# Side-chain swaps in a minibinder against a KTSC domain protein

The target was a KTSC domain-containing protein from unclassified Acidobacteriota, possibly a single domain of it.

Target sequence: MNLPIQYEGFVISGASRVYNFVVPDIHQGIRQFSVNIPSESFRSTHLKFQDGPAISYERVKQELTGELPAHAQLQIGDQDIAEYLERHYPRKHR

Starting minibinder, 91 residues: MELLATNARVAIYEDDNGRAWAFFDAEKREEIDSVKRDFRGLGFDVIDYPTEDPNVRAFAIAGTVGDFRVRVLFVVTFSGDELSVKTYDLN

The two are predicted to dock like this:
């Protein structure tokens, strides 16, 4: 069963890019999530701007699969980026 | 999410539920015309909507990528150094 995560857009302010999502739930109402990606991450890694919404979506999905209450304000760090890039742009040494 | 198509500043992704979403990147007011051009480069129609506020721009894209019908309204707001985009699925 896939969760109904809906992308709502983004906000850029200063050195921060924030991607916004909602997750509707019949019993809990609409849950909102904001995922922050530092703008520097797009300059210091191979993460492309087009990846911003996708990595953010996957971060919300990860938060929703945990046993504990989800945090509404989420961050993308270097480990998140490394794992995303390996999943979507793996490099082979063979 | 799986990438379906991309051109410069724009991308189309498929989510886990088989819905297609349109994303774009922009930091400045003058980049919005480039975004529209990049969507046209993927074969989308771009429909501009007039607004009464010069700090608000609205446009829609309509088209297909493979078997996915994509119809999305973007409402872009400029406030100081901040750019905000609201995205509405029109399907």
């Amino acid at each position: 069963m896939n969760l109904p995560i809906q992308y709502e857009g983004f906000v850029i302010s200063g050195a921060s890019r924030v991607y916004n999502f909602v997750v509707p739930d019949i019993h809990q109402g609409i849950r909102q999530f904001s995922v922050n990606i530092p703008s520097e991450s797009f300059r210091s890694t191979h993460l492309k701007f087009q990846d911003g919404p996708a990595i953010s979506y996957e971060r919300v999905k990860q938060e929703l699969t945990g046993e504990l209450p989800a945090h509404a304000q989420l961050q993308i760090g270097d480990q998140d980026i490394a794992e995303y890039l390996e999943r979507h742009y793996p490099r082979k040494h063979r | 999410m799986e990438l379906l198509a991309t051109n410069a500043r724009v991308a189309i992704y498929e989510d886990d539920n088989g819905r297609a979403w349109a994303f774009f990147d922009a930091e400045k007011r003058e980049e919005i015309d480039s975004v529209k051009r990049d969507f046209r480069g993927l074969g989308f129609d771009v429909i501009d909507y007039p607004t009464e506020d010069p700090n608000v721009r609205a446009f829609a894209i309509a088209g297909t990528v493979g078997d996915f019908r994509v119809r999305v309204l973007f409402v872009v707001t400029f406030s100081g150094d901040e750019l905000s985009v609201k995205t509405y699925d029109l399907n």

Binder strand 7 paired with the target strand running from Glu8 to Ile12. Binder Met1 and strands 2 and 3 lay against the target's helical residues from Phe49 to Lys61, and binder loops formed salt bridges with target Arg17 and Lys61.

All structures and changes in binding were computed, and none was checked by experiment. Each candidate was compared with the parent sequence, the best design up to that point. Below, residues belong to the binder unless marked as the target's.

## 1. p.Tyr13Pro/p.Phe23Tyr

Tyr13 lay against target Gln50 and Ala54 and hydrogen-bonded to the former's backbone, while Phe23 touched target Tyr7 and Pro53. The pair was predicted to be strongly deleterious. Tyr23 kept those neighbours, but Pro13 had no stable partner, and Met1 and Asp15 lost contact with target Tyr57. Proline, lacking an amide hydrogen, may have disturbed strand 2.

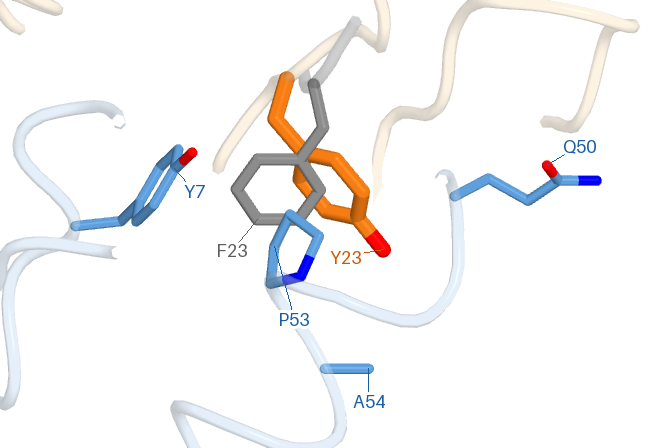
Position 23 in p.Phe23Tyr (old side chain gray, new orange) beside target Tyr7, Gln50, Pro53 and Ala54 (blue). Throughout, dashed lines are the polar contacts of just the one model drawn; the discussion ignores those that don't recur across predictions.

## 2. p.Tyr13Thr/p.Asp15Ser

Tyr13 was replaced along with Asp15, which rested on target Tyr57. The prediction was strongly deleterious. Ser15 hydrogen-bonded to that tyrosine, but Thr13 made no lasting contact, Met1 disengaged, and Asp16 lost its salt bridge to target Lys61. Either swap could have loosened this region.

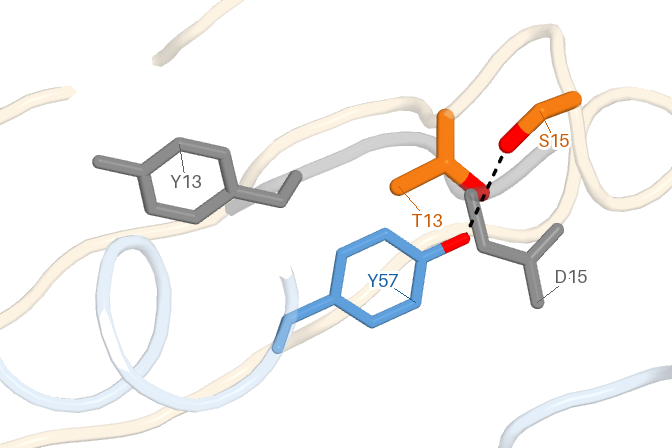
The p.Tyr13Thr/p.Asp15Ser swaps near target Tyr57, with the old binder overlaid on the new pose.

## 3. p.Thr6Ala/p.Leu83Ala

Thr6 grazed target Gln50; Leu83 touched target Phe10 and paired its backbone with target Ile12. Together the swaps were predicted to be neutral. Ala6 stayed peripheral, and Ala83 kept only the backbone bond, suggesting that the leucine's packing was dispensable.

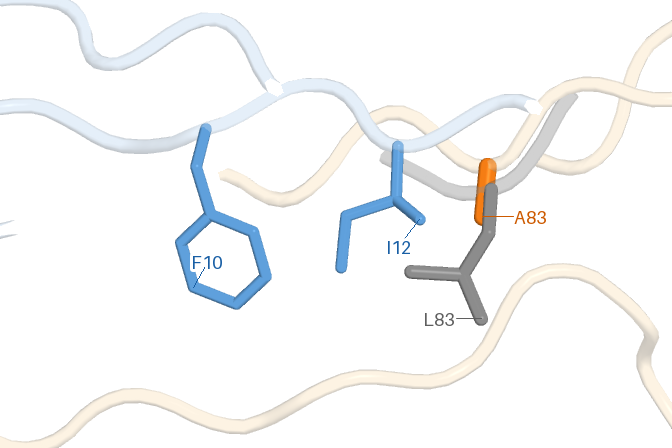
The p.Leu83Ala swap beside target Phe10 and Ile12.

## 4. p.Ala22Pro

Ala22, in strand 3, had only marginal contact with target Tyr7. Proline was predicted to be neutral. It remained just as marginal, and new hydrogen bonds from Thr87 to the target backbone brought no evident benefit.

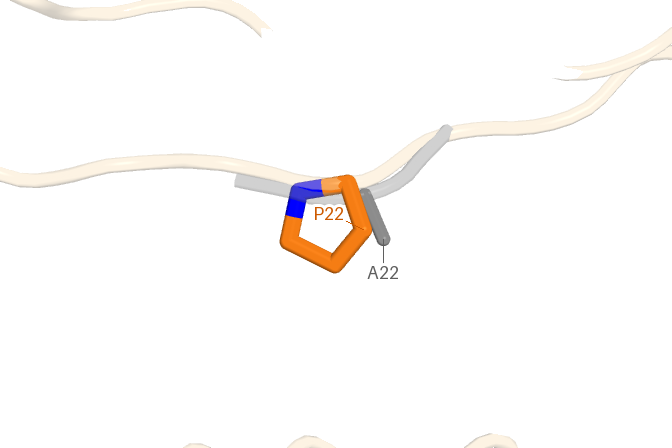
The p.Ala22Pro swap, with no target residue near enough to draw.

## 5. p.Thr6Lys

Thr6, at the fringe near target Gln50, was now changed alone. The predicted effect was neutral. Lysine also scarcely reached the target, which probably explained the tolerance.

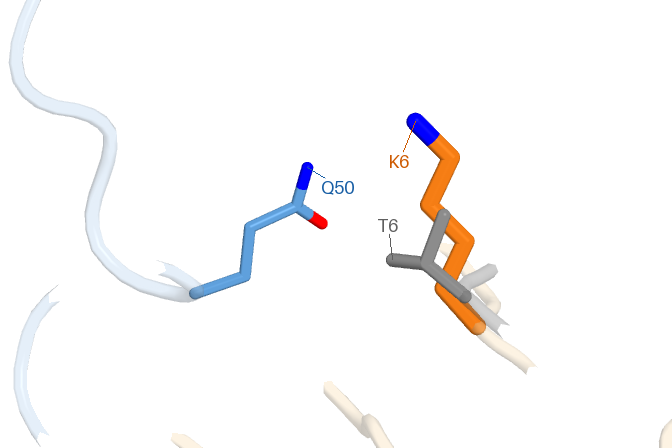
The p.Thr6Lys swap near target Gln50.

## 6. p.Met1His/p.Glu82Gln

Met1 covered target Ala54 and Tyr57, and Glu82 lay against target Val11 and Ser13. This candidate was predicted to be neutral too. Both replacements preserved those contacts, and His1 added a hydrogen bond to target Glu58, perhaps too exposed to water to matter.

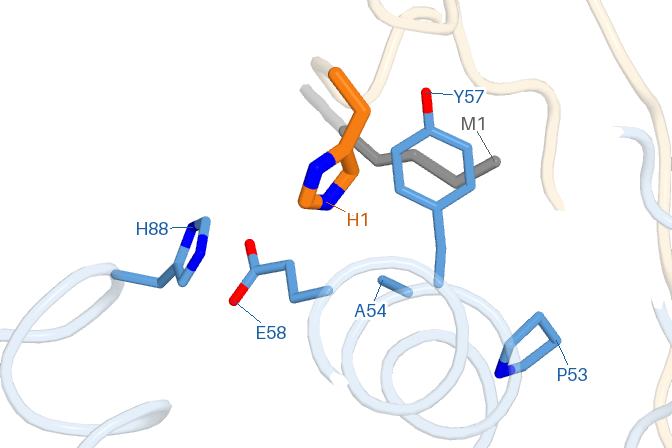
The p.Met1His swap among target Pro53, Ala54, Tyr57, Glu58 and His88.

## 7. p.Glu27Val/p.Val85Ala

Glu27 touched target Ile12 and formed a salt bridge with target Arg17; Val85 met target Phe10 through both backbone and side chain. The computed outcome was neutral. Val27 lost only the salt bridge, and Ala85 kept both interactions. Asp25, the arginine's other partner, may have sufficed.

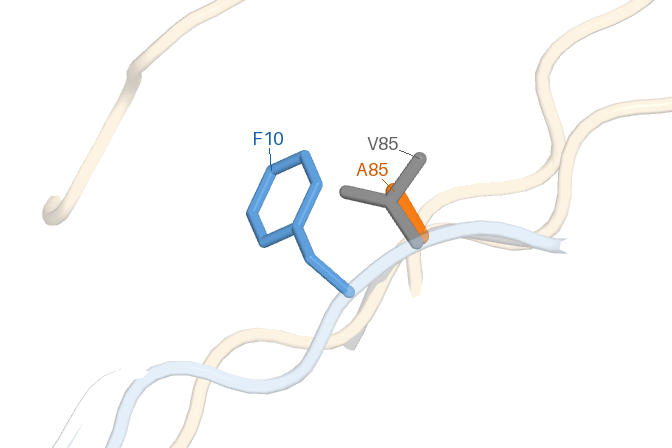
The p.Val85Ala swap against target Phe10.

## 8. p.Tyr13Ala/p.Leu83Ile

The residues exchanged were Tyr13, against target Gln50 and Ala54, and Leu83, against target Phe10 and Ile12. The combination was predicted to be beneficial and became the parent sequence. Ala13 had no steady contact and Ile83 retained only its backbone bond, so the contacts did not explain the gain. Losing the tyrosine's contacts was thus unlikely to be the whole problem in candidates 1 and 2.

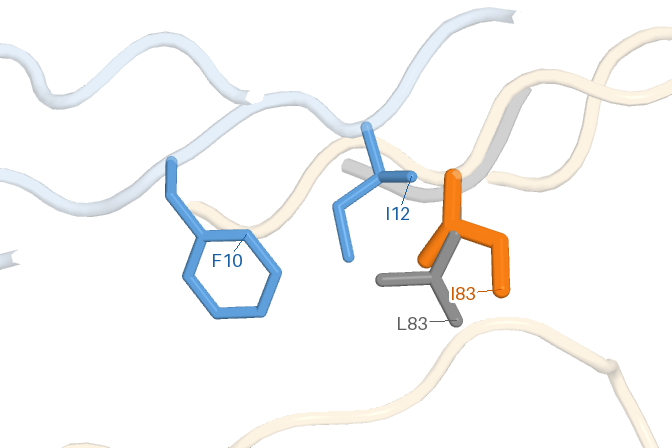
The p.Leu83Ile swap beside target Phe10 and Ile12.

## 9. p.Arg19Lys/p.Phe23His

Arg19 brushed target Gln6, while Phe23 now sat among target Tyr7, Phe49, Gln50 and Pro53. Predicted to be beneficial, both swaps were carried forward. Lys19 made no persistent contact. His23 hydrogen-bonded to target Tyr7 and packed against target Phe10, Tyr19 and Pro53. A small polar ring plausibly suited this tyrosine-lined patch, although it was never tested alone.

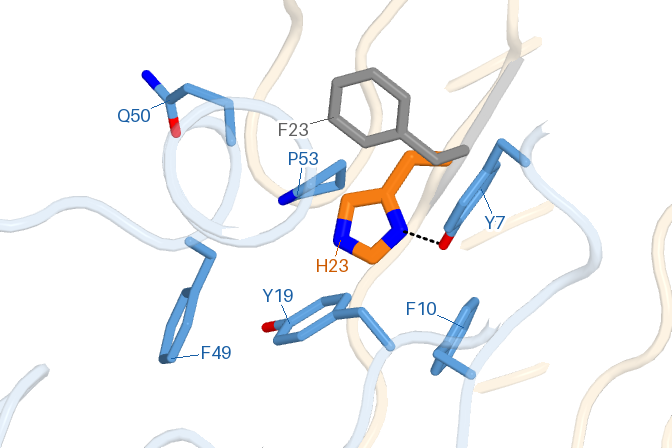
The p.Phe23His swap among target Tyr7, Phe10, Tyr19, Phe49, Gln50 and Pro53.

## 10. p.Trp21Leu

In the parent sequence, Trp21 spanned target Gln6, Tyr7, Phe21 and Tyr57. Leucine was predicted to be beneficial and was retained. It settled against target Tyr7 and Pro53, suggesting that a compact nonpolar side chain fitted better than the broad indole.

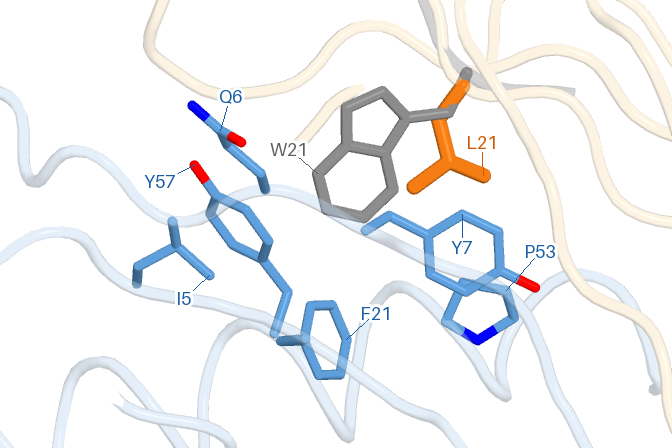
The p.Trp21Leu swap among target Ile5, Gln6, Tyr7, Phe21, Pro53 and Tyr57.

## 11. p.Asp15Val

Asp15 lay against target Tyr57, just before a binder loop. Valine was predicted to be strongly deleterious. It still touched the tyrosine, but Asp16 lost its backbone hydrogen bonds to target Asn2 and Tyr57, and Asn17 its bond to target Leu3. The aspartate may have held this loop in shape.

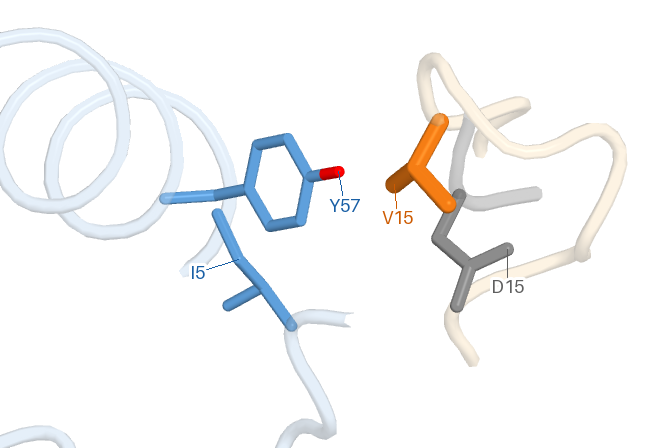
The p.Asp15Val swap near target Ile5 and Tyr57.

## 12. p.Leu3Ile/p.Leu21Lys

Leu3 touched target Gln50, and Leu21 touched target Tyr7 and Pro53. A strongly deleterious effect was predicted. Ile3 kept its contact and also reached target Asp51, whereas Lys21 found no stable partner. A charge on a nonpolar patch was the likelier cause, though the swaps were not separated.

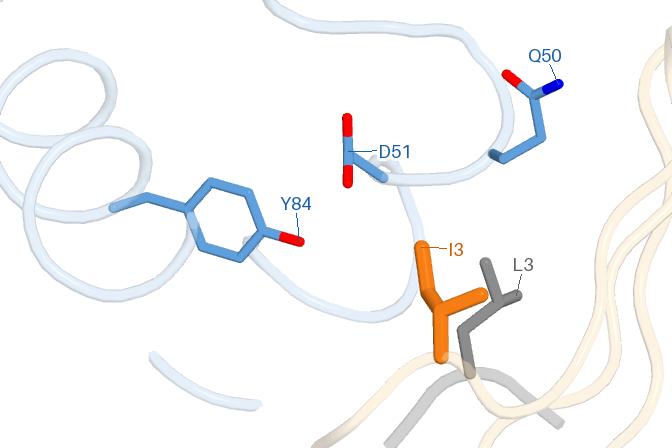
The p.Leu3Ile swap near target Gln50, Asp51 and Tyr84.

## 13. p.Asp15Phe/p.Asn17Gln

Asp15 contacted target Tyr57, and Asn17 hydrogen-bonded to the backbone of target Leu3. Replacing both was predicted to be strongly deleterious. Phe15 engaged the tyrosine, but the binder shifted, Gln17 lost the bond and Met1 left the target helix. This again hinted that the loop depended on short polar residues.

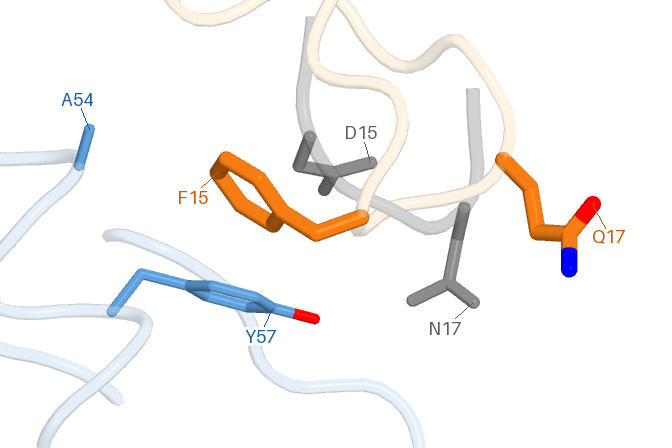
The p.Asp15Phe/p.Asn17Gln swaps near target Ala54 and Tyr57, with the old binder overlaid on the new pose.

## 14. p.Val10Met/p.Ile83Val

Val10 barely reached target Phe49, and Ile83 was backbone-paired with target Ile12. The candidate was predicted to be deleterious. Val83 kept the pairing and Met10 only skimmed target Gln50, while Met1, Leu3 and Ala11 lost contacts with target Pro53, Gln50 and Phe49, respectively. The longer methionine may have unsettled that face.

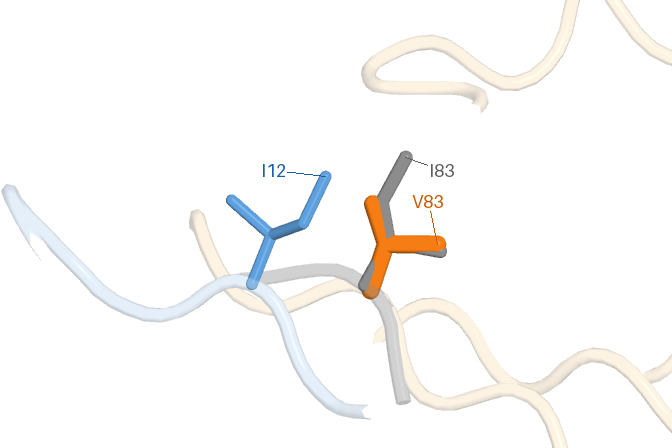
The p.Ile83Val swap beside target Ile12.

## 15. p.Ala26Ile/p.Ser84Ile

Ala26 lightly touched target Ile12, as Ser84 did target Phe10 and Val11. The predicted result was deleterious. Ile26 stayed marginal and Ile84 packed against target Val11, but the same helix-side contacts vanished as in candidate 14. Added bulk along the target strand perhaps tilted the binder.

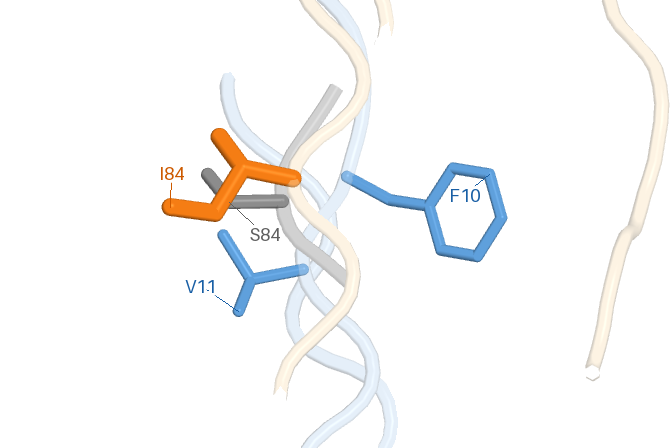
The p.Ser84Ile swap beside target Phe10 and Val11.

## 16. p.Ala22Tyr

Ala22 still only grazed target Tyr7. Tyrosine here was predicted to be deleterious. Its backbone hydrogen-bonded to that residue, but His23 traded its bond with target Tyr7 for one with target Tyr19, and Leu21 lost target Pro53. Since proline had been tolerated in an earlier parent, the large ring may have displaced its neighbours.

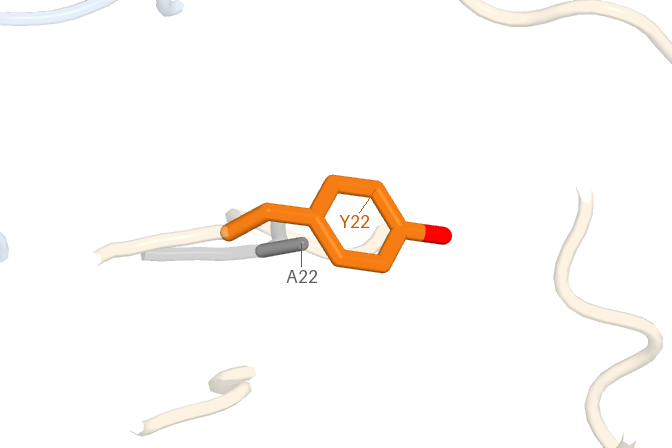
The p.Ala22Tyr swap, with no target residue within drawing range.

## 17. p.Thr87Tyr

Thr87 touched target Gly9 and hydrogen-bonded to the backbone of target Glu8 through both main chain and hydroxyl. The swap was predicted to be deleterious. Tyr87 kept the main-chain pairing and packed against target Tyr7 and Glu8, but the hydroxyl bond disappeared, as did Asp16's backbone bonds. A short hydroxyl side chain apparently suited this strand edge better.

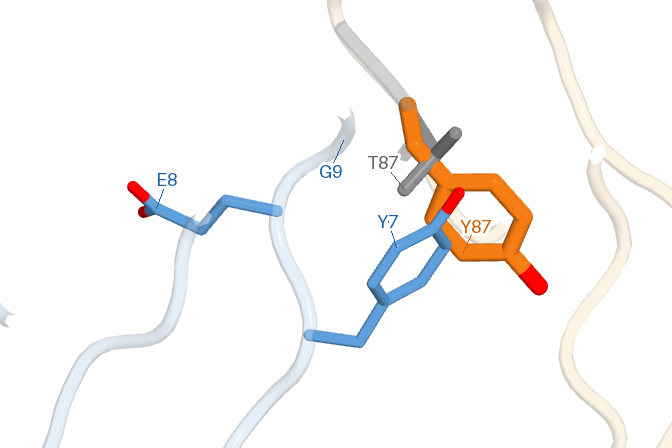
The p.Thr87Tyr swap beside target Tyr7, Glu8 and Gly9.

## 18. p.Arg9Tyr

Arg9, in a loop, had slight contact with target Phe49. The prediction for tyrosine was strongly deleterious. It was equally peripheral, while Ala11 lost target Phe49 and Met1 lost target Pro53. These modest changes did not account for the size of the effect.

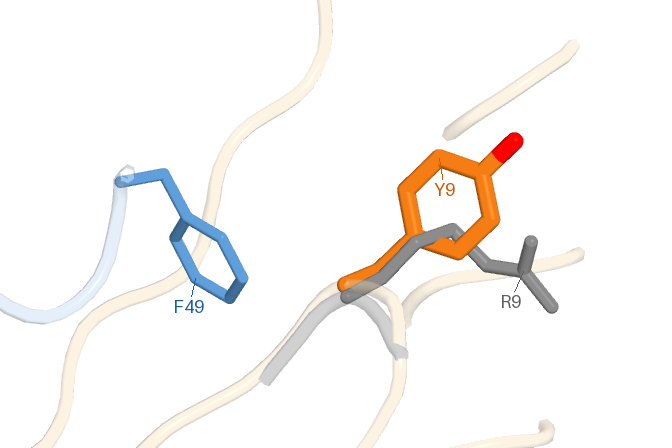
The p.Arg9Tyr swap near target Phe49.

## The resulting design

Candidate 10 was the best overall, carrying p.Tyr13Ala/p.Arg19Lys/p.Trp21Leu/p.Phe23His/p.Leu83Ile. It was predicted to bind far better than the starting design, with a confidently modelled interface.

Final sequence: MELLATNARVAIAEDDNGKALAHFDAEKREEIDSVKRDFRGLGFDVIDYPTEDPNVRAFAIAGTVGDFRVRVLFVVTFSGDEISVKTYDLN

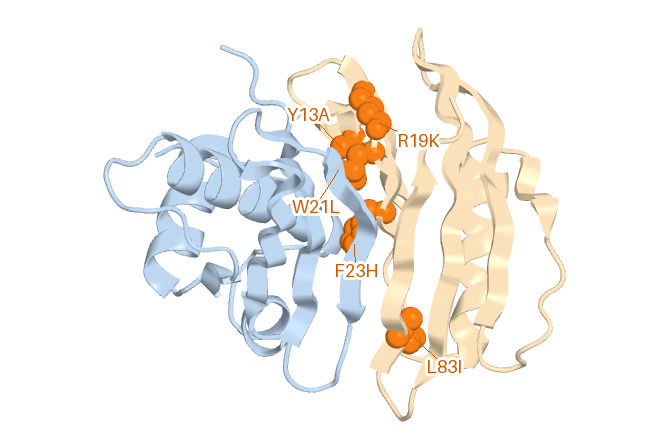
The whole final complex, with the target pale blue, the binder pale orange and side chains differing from the start as orange spheres.

## What the target favored

The predictions favored backbone pairing of binder positions 83, 85 and 87 with target Ile12, Phe10 and Glu8, with threonine at 87. They preferred a compact nonpolar leucine at 21 against target Tyr7 and Pro53 and, on evidence from paired swaps, histidine at 23, alanine at 13 and isoleucine at 83.

Around target Tyr57, they favored keeping Asp15 and the Asp16–Asn17 loop. Salt bridges from Asp16 to target Lys61 and from Asp25 to target Arg17 persisted, although neither aspartate was swapped. Contacts from Met1, Leu3 and Ala11 to the target's helical face often disappeared in poorer candidates.

The predictions disfavored replacing Asp15 and placing tyrosine at 9, 22 or 87. Less certainly, they argued against proline or threonine at 13, lysine at 21, and added bulk at 10, 26 or 84.